Designing a minibinder for a peptidase M15A domain

The target is the peptidase M15A C-terminal domain-containing protein.

Target sequence: MKEFFADSELACTCCGLVHMHPETRARLNVARELAGIPFILTSACRCERHNAEVGGAQDSAHLASSTREAHAVDIRVRNSRERFLVLGGLIAAGFTRIGVAKDFIHADDDPDKDPRVAWLYPARGRA

Starting binder: MSESERLTEMLEREFIDKLAEFIDYRSKNPGPNSPRAERMRIETDRILDELFQRGNYPSFPPQ

Computed backbone of the complex, before any changes:
């Protein structure tokens, strides 16, 4: 499997922790290859402190620790073309949970959560 | 809630349902892209394009 992402791209921005589940990391590489454009990750592994600071759920798929693997990434999309290509690649690669915002897409394959789930990050004031 | 806001919420619900259907289809039909998979992909994208033209959806900072 071709590797498209350095550990630094997957690392928690507050402490540098990298602990992504190998299956999730492999799936991300498949999604990148299928999408055919570079992925700019805006979030991947989050340690417990960072997750709390950004208001993430206690069971967030982004959470990582020495004993917990992250299952999620957020990918920047800057226009409709990037969104189309990124979203298509993520789904074709087998991510089971997809959240779409105007400027990023969340994807995870967290086995502790319901699969085949989609959501739209709401307009401000409705979340 | 205005009629425009109501129509946007209906479209949001349709998009979520269509995207979930597409995810489900691909989970059950792995492998190379197919004409049906491509149609589902395009359909969900068309709805999403309309949503982002209609609504005021904010940008989110990196996390």
């Amino acid at each position: 499997m071709k590797e498209f992402f350095a550990d630094s791209e997957l690392a928690c921005t507050c402490c540098g922790l990298v602990h992504m589940h190998p299956e999730t990391r492999a799936r991300l590489n498949v999604a990148r290859e299928l999408a055919g454009i570079p992925f700019i990750l805006t979030s991947a592994c989050r340690c417990e402190r960072h997750n709390a600071e950004v208001g993430g759920a206690q069971d967030s798929a982004h959470l990582a620790s020495s004993t917990r693997e992250a299952h999620a990434v957020d990918i920047r999309v800057r226009n409709s073309r990037e969104r189309f290509l990124v979203l298509g690649g993520l789904i074709a690669a087998g991510f089971t949970r997809i959240g779409v915002a105007k400027d990023f897409i969340h994807a995870d394959d967290d086995p502790d959560k319901d699969p085949r789930v989609a959501w739209l990050y709401p307009a401000r004031g409705r979340a | 809630m205005s009629e425009s806001e109501r129509l946007t919420e209906m479209l949001e619900r349709e998009f979520i349902d269509k995207l979930a259907e597409f995810i489900d289809y691909r989970s059950k039909n792995p492998g190379p892209n197919s004409p049906r998979a491509e149609r589902m992909r395009i359909e969900t994208d068309r709805i999403l394009d309309e949503l982002f033209q209609r609504g005021n959806y904010p940008s989110f900072p990196p996390q």

All structures and binding changes here are computed, not measured in the lab.

Q: In the binder's first helix, L19 packs against target L87, I98 and A118, and F22 against I91. In its second, D45 touches target F84 and forms a salt bridge with R83. What happens to predicted affinity with L19→V, F22→Q and D45→E?

A: It falls sharply, and the model finds no reliable binding arrangement. Smaller or more polar side chains may cover the hydrophobic surface poorly, but no single mutation can be blamed.

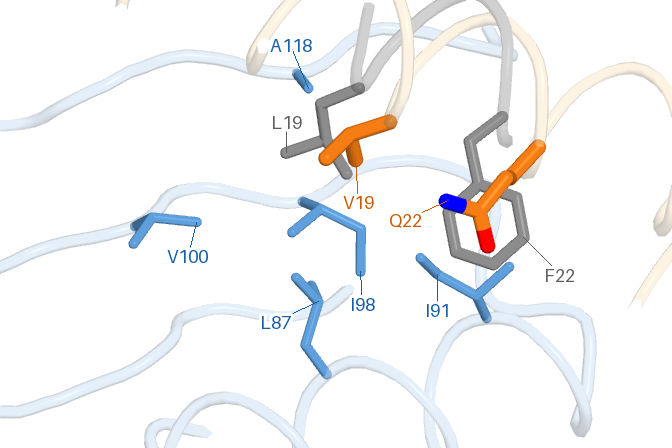
L19→V and F22→Q, with old side chains gray, new ones orange, and target L87, I91, I98 and A118 blue. Throughout, dashed lines are the polar contacts of just the one model drawn; a bond that most other predictions lack is treated as absent in the text.

Q: Binder S27, in the first helix, grazes target R116. Should I expect S27→T to bind better or worse than the starting design?

A: Much worse, by prediction. Threonine also just grazes R116, so the contacts do not explain the drop.

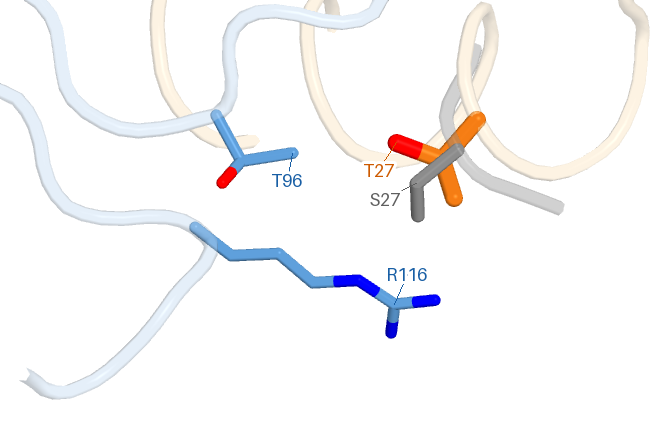
S27→T near target T96 and R116.

Q: First-helix I23 packs against target I91, T96, I98 and R116. Second-helix L48 and F52 both touch target R83 and V100, and F52 also reaches A101, K102 and L120. True or false: I23→S, L48→R and F52→I together would outperform the starting design.

A: False; predicted binding is far weaker, with no dependable placement. Lost hydrophobic bulk could be responsible, as could a new positive charge beside target R83.

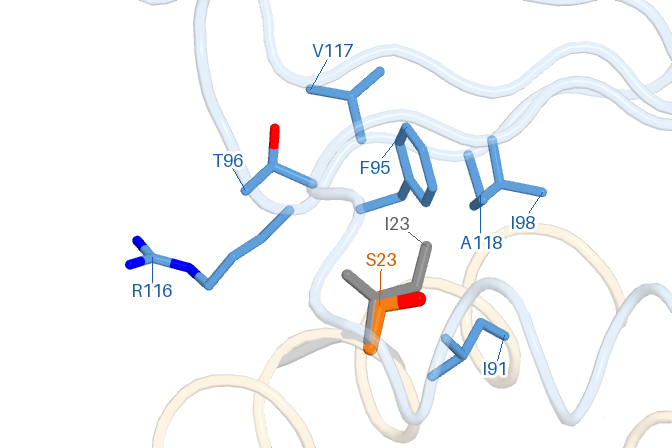
I23→S on the earlier pose, with target I91, T96, I98 and R116.

Q: In the first helix, E3 makes no lasting target contact, while I16 packs against target W119 and L120. Is the binder improved by E3→A and I16→V?

A: It appears so; predicted binding improves, and this becomes the best design so far. A3 stays clear of the target, and V16 keeps W119 but leaves L120. The contacts offer no clear reason for the gain.

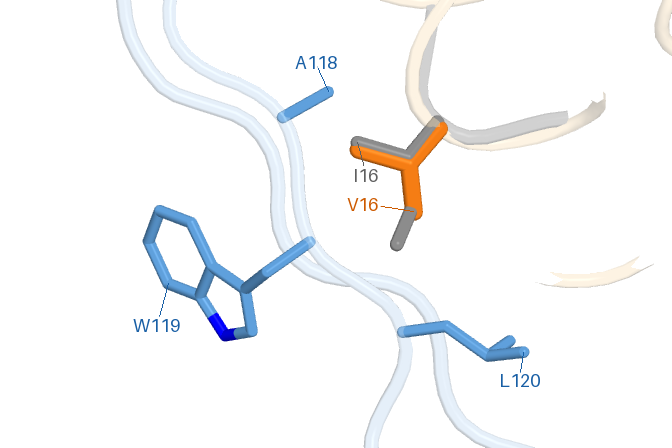
I16→V beside target A118, W119 and L120.

Q: P62, in the binder's tail loop, rests on target T42. True or false: compared with the best design so far, P62→Y changes predicted binding very little.

A: False; it deteriorates greatly. Tyrosine lies against target V54 instead, and binder Q63 loses backbone hydrogen bonds with target T42 and H50. Proline's rigidity may have held the tail in position.

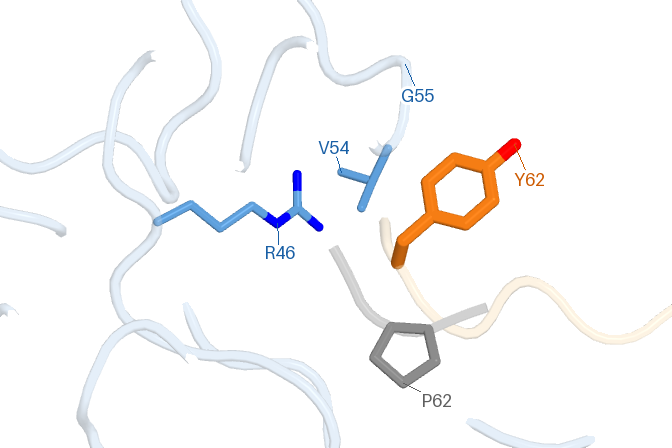
P62→Y near target R46 and V54, with the old binder laid onto the new pose.

Q: Second-helix I42 touches target F84, and L48 touches R83 and V100. Tail residue F60 packs against target A101, F104 and Y121, and its backbone hydrogen-bonds to D103. Are I42→G, L48→Y and F60→Y together a predicted upgrade or downgrade?

A: A large downgrade, with no convincing complex. Glycine may weaken the helix, or tyrosine may crowd position 48, but the effects cannot be separated.

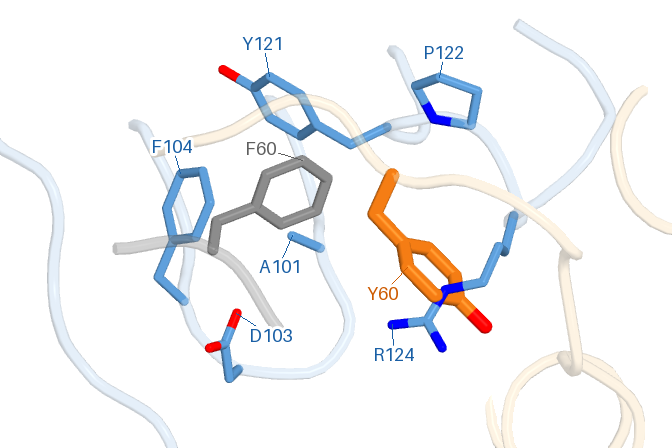
F60→Y on the earlier pose, with target A101, D103, F104 and Y121.

Q: Second-helix R41 lies against target F84. What happens to predicted affinity with R41→L?

A: It rises, and the mutation is carried forward. Leucine packs against F84, L87 and G88, although binder L19 loses contact with L87. This nonpolar face of a target helix probably suits leucine better than a charged side chain.

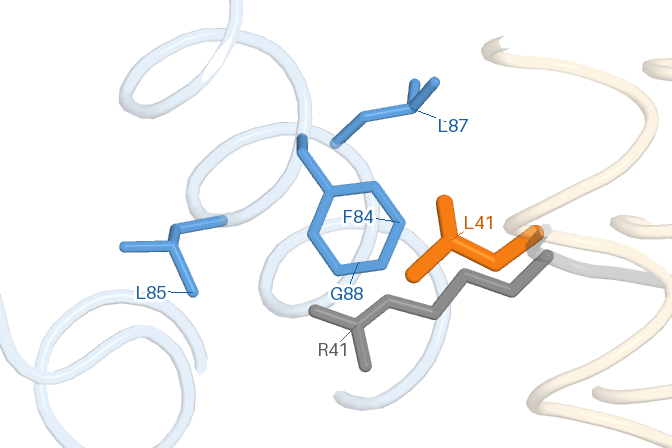
R41→L against target F84, L87 and G88.

Q: In the best design so far, S27 still only brushes target R116. Should I expect S27→T to bind better or worse in this setting?

A: Neither; predicted binding is about the same, and serine stays. Threonine now packs against R116, and the tail gains contacts with target A123 and R124. The earlier drop does not recur, so the effect seems to depend on the surrounding design.

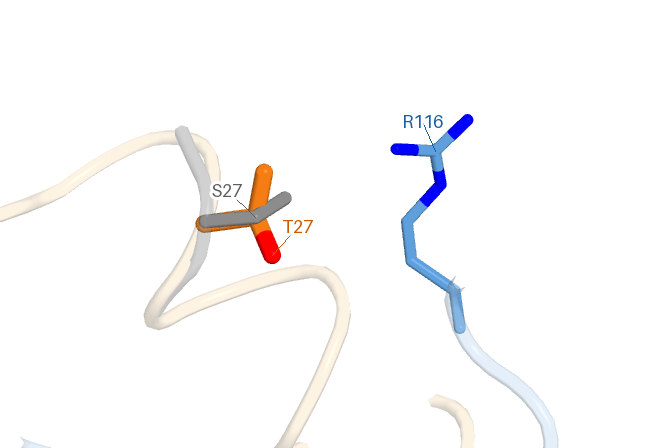
S27→T beside target R116.

Q: Second-helix F52 packs against target R83, A101, K102 and L120. Tail residue F60 touches target F104 and Y121 and hydrogen-bonds to D103. True or false: F52→Q with F60→V would outperform the best design so far.

A: False; it is predicted to underperform badly. Q52 has only a hydrogen bond to R83, and V60 skims target F104 and P122. A polar contact seems poor compensation for the packing of two aromatic rings.

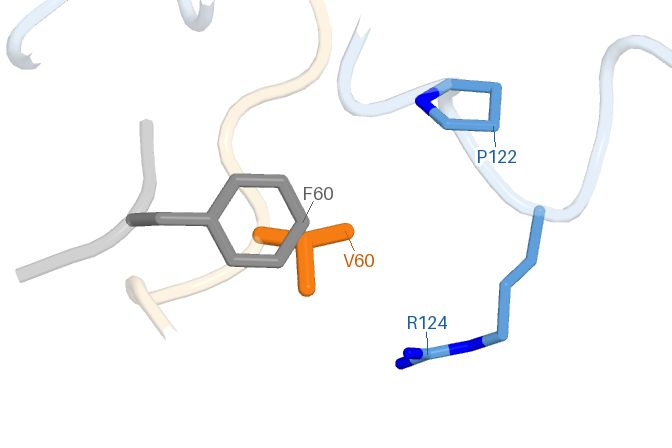
F60→V near target P122 and R124, with the old binder laid onto the new pose.

Q: First-helix I23 sits against target I91, T96, I98 and R116. Is the binder improved by I23→K?

A: It appears not; predicted binding is much weaker. Lysine hydrogen-bonds to the target backbone at T96, P115 and V117, but loses the packing on I98 and R116. Those bonds probably fail to repay the cost of putting a charge in a largely hydrophobic site.

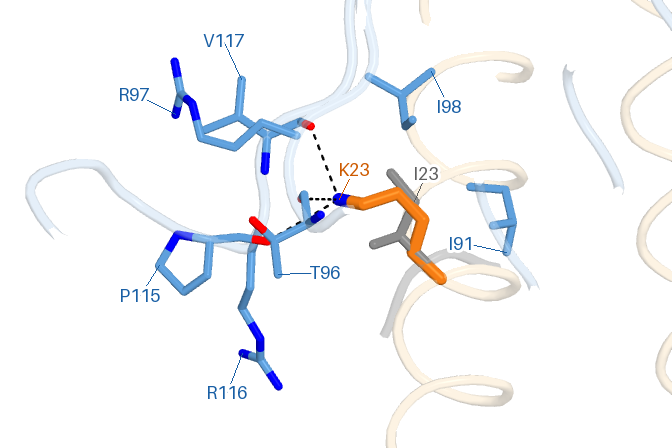
I23→K among target I91, T96, I98, P115, R116 and V117.

Q: First-helix L19 packs against target I98 and A118, while tail residue S59 grazes D103. True or false: L19→E with S59→K changes predicted binding very little.

A: False; it deteriorates steeply, and no trustworthy pose emerges. Burying glutamate against nonpolar strand residues is a likely cause, though S59→K may contribute.

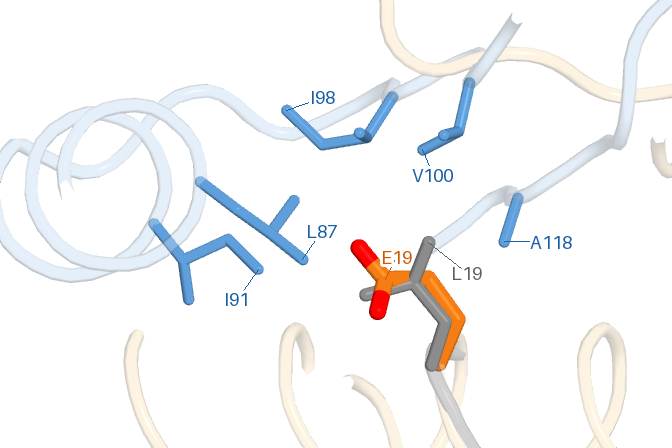
L19→E on the earlier pose, with target L87, I98 and A118.

Q: First-helix F15 packs against target V100 and L120. Is F15→W a predicted upgrade or downgrade?

A: Neither; it is a sideways move and is not kept. Tryptophan adds target A118 and W119, while binder L41 loses target G88. There seems to be room for a larger ring, but no reward for it.

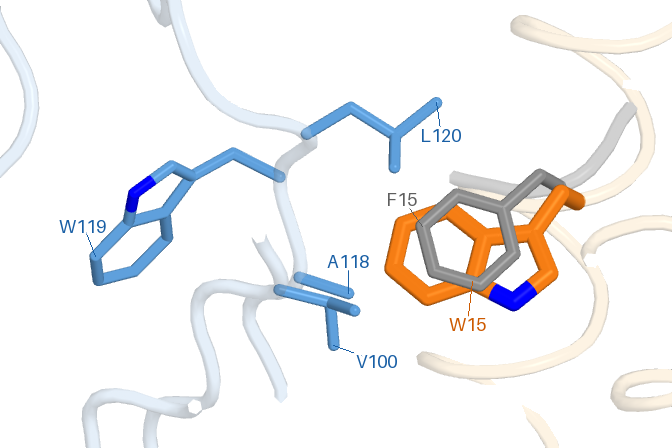
F15→W against target V100, A118, W119 and L120.

Q: Binder F52 still covers target R83, A101, K102 and L120, and F60 contacts D103, F104 and Y121. What happens to predicted affinity with F52→I and F60→M?

A: It falls a long way, and the binder shifts on the target. I52 hardly reaches R83, while M60 rests on target Y121 and P122. Both replacements are hydrophobic, so shape probably matters at one or both positions.

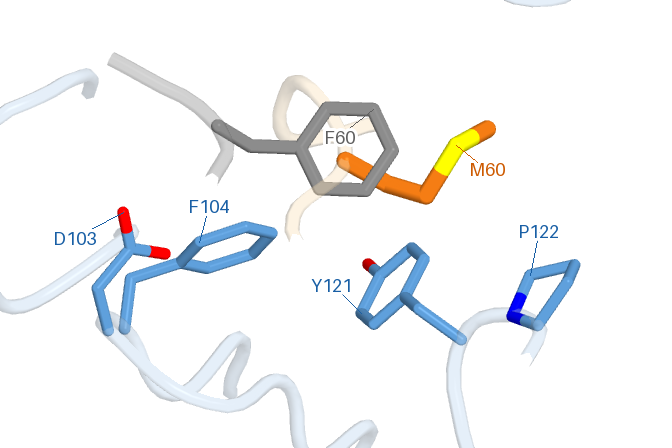
F60→M near target D103, F104, Y121 and P122.

Q: In the second helix, I42 and D45 touch target F84, D45 forms a salt bridge with R83, and L48 packs against R83 and V100. Should I expect I42→T, D45→N and L48→A together to bind better or worse?

A: Better, by prediction, and all three are carried forward. T42 only brushes F84, and A48 keeps R83. N45 retains F84 and hydrogen-bonds to target S80 and R83, while binder D49 gains a hydrogen bond to S80. Smaller side chains may let this polar network form, though no mutation can take the credit alone.

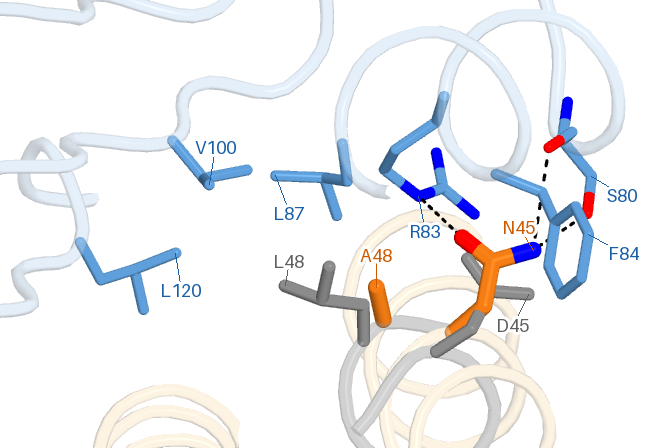
D45→N and L48→A by target S80, R83, F84 and V100.

Q: First-helix D24 packs and forms a salt bridge with target R116. In the tail, F60 now packs against and hydrogen-bonds to target D103, and Q63 grazes T42 and V54. True or false: D24→E, F60→Y and Q63→N together would outperform the best design so far.

A: False; the two are predicted to tie, so nothing is kept. E24 preserves the salt bridge, Y60 packs against target F104, and N63 touches V54 and makes backbone hydrogen bonds with S43 and H50. These conservative mutations seem to trade comparable contacts.

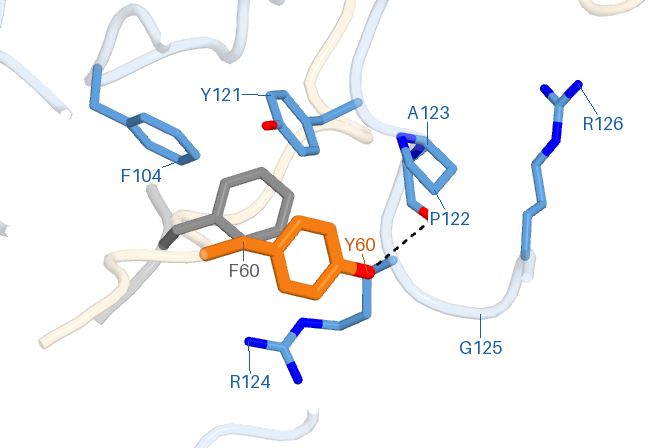
F60→Y near target F104, Y121 and P122.

Q: First-helix F22 touches target I91, and second-helix F52 spans R83, V100, A101, K102 and L120. Is the binder improved by F22→A and F52→R?

A: It appears not; predicted binding worsens greatly, and the model cannot settle on a complex. Two rings are lost, and arginine near target R83 and K102 may add repulsion.

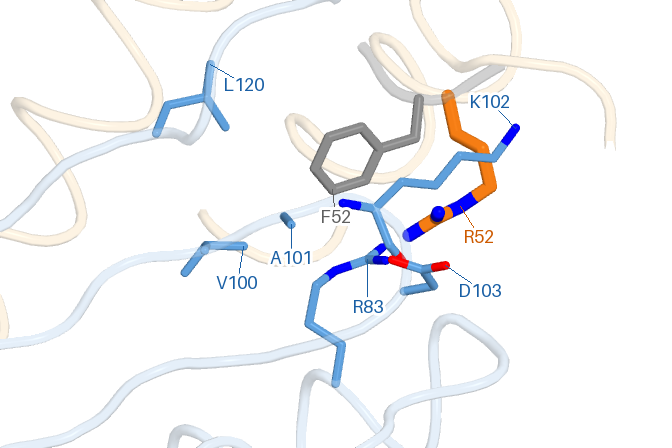
F52→R on the earlier pose, with target R83, V100, K102 and L120.

Q: First-helix F15 lies on target V100 and L120, and tail residue S59 skims D103. True or false: F15→L with S59→Y changes predicted binding very little.

A: True, and neither is kept. L15 holds only L120, Y59 packs against D103, and binder E12 gains a salt bridge with target R124. Gains and losses may cancel.

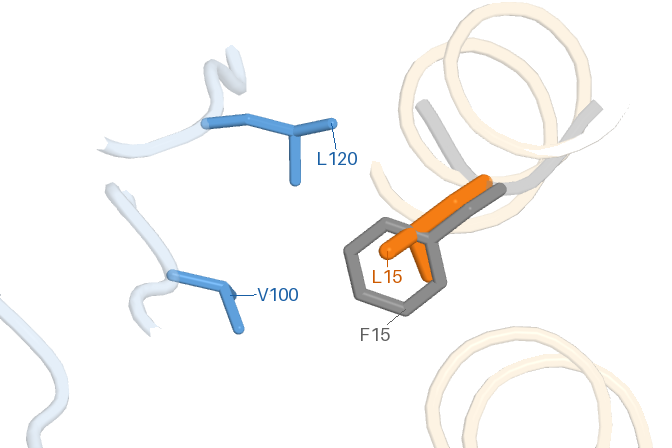
F15→L beside target V100 and L120.

Q: First-helix F22 touches target I91. In the second helix, E38 grazes target F84, and L41 packs against F84 and L87. Are F22→L, E38→W and L41→F together a predicted upgrade or downgrade?

A: A downgrade. L22 keeps I91, W38 packs against F84, and F41 touches F84, G88 and I91 but not L87. Binder I23 and L51 lose target A118 and L120, respectively, so the added bulk may disturb the fit nearby.

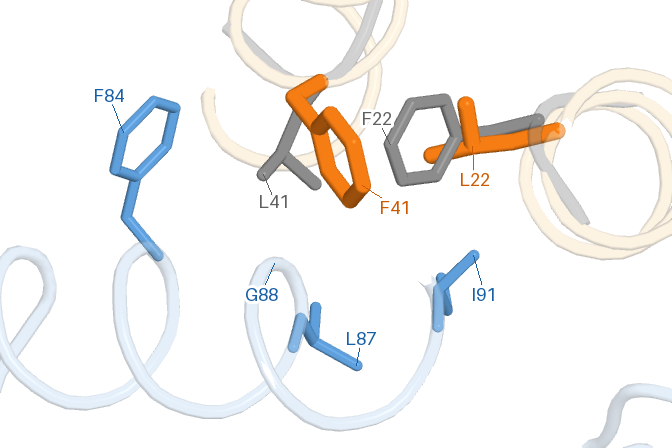
L41→F and F22→L against target F84, L87, G88 and I91.

Q: Binder F15 packs against target V100 and L120. What happens to predicted affinity with F15→L alone?

A: It holds steady, and phenylalanine stays. Leucine scarcely reaches L120, suggesting that close packing here contributes little.

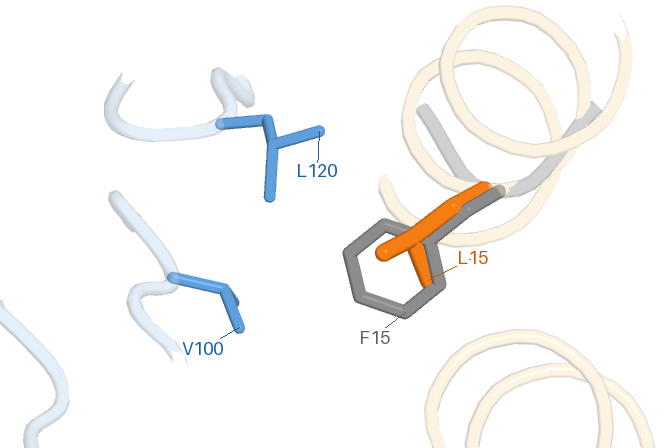
F15→L alone, near target V100 and L120.

The best design overall carries E3→A, I16→V, R41→L, I42→T, D45→N and L48→A. It is predicted to bind far better than the start, with a confidently modelled interface.

Final binder: MSASERLTEMLEREFVDKLAEFIDYRSKNPGPNSPRAERMLTETNRIADELFQRGNYPSFPPQ

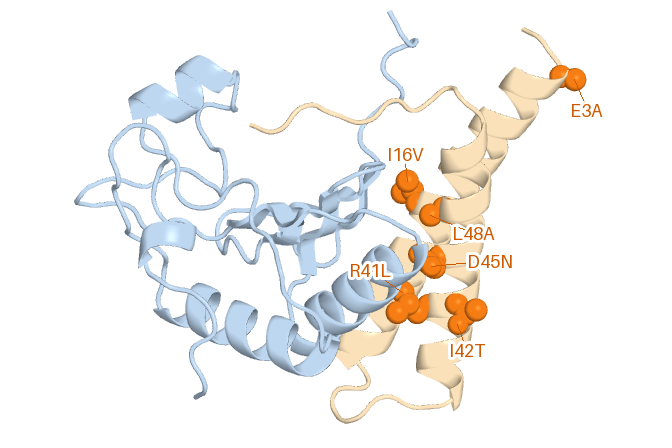
The final complex, with the target pale blue, the binder pale orange, and side chains that differ from the start as orange spheres.

The predictions favor hydrophobic coverage of the target's helix and neighboring strands: binder L41 on target F84 and L87, and binder I23 on target I91, T96 and I98. Single mutations support both, with leucine preferred to arginine at 41 and isoleucine to lysine at 23. Binder L19, F22 and F52 also look worth preserving, although they change only alongside other mutations. Binder position 15 accepts leucine, phenylalanine or tryptophan.

Around target S80 and R83, the predictions favor binder N45 and D49 as polar partners, in combination with T42 and a small A48. An acidic residue at binder position 24 pairs with target R116. In the tail, they favor an aromatic ring at 60 and proline over tyrosine at 62. They argue against charges at binder positions 19, 23 and 41, against removing the ring at 52, and against adding bulk merely to make more contacts.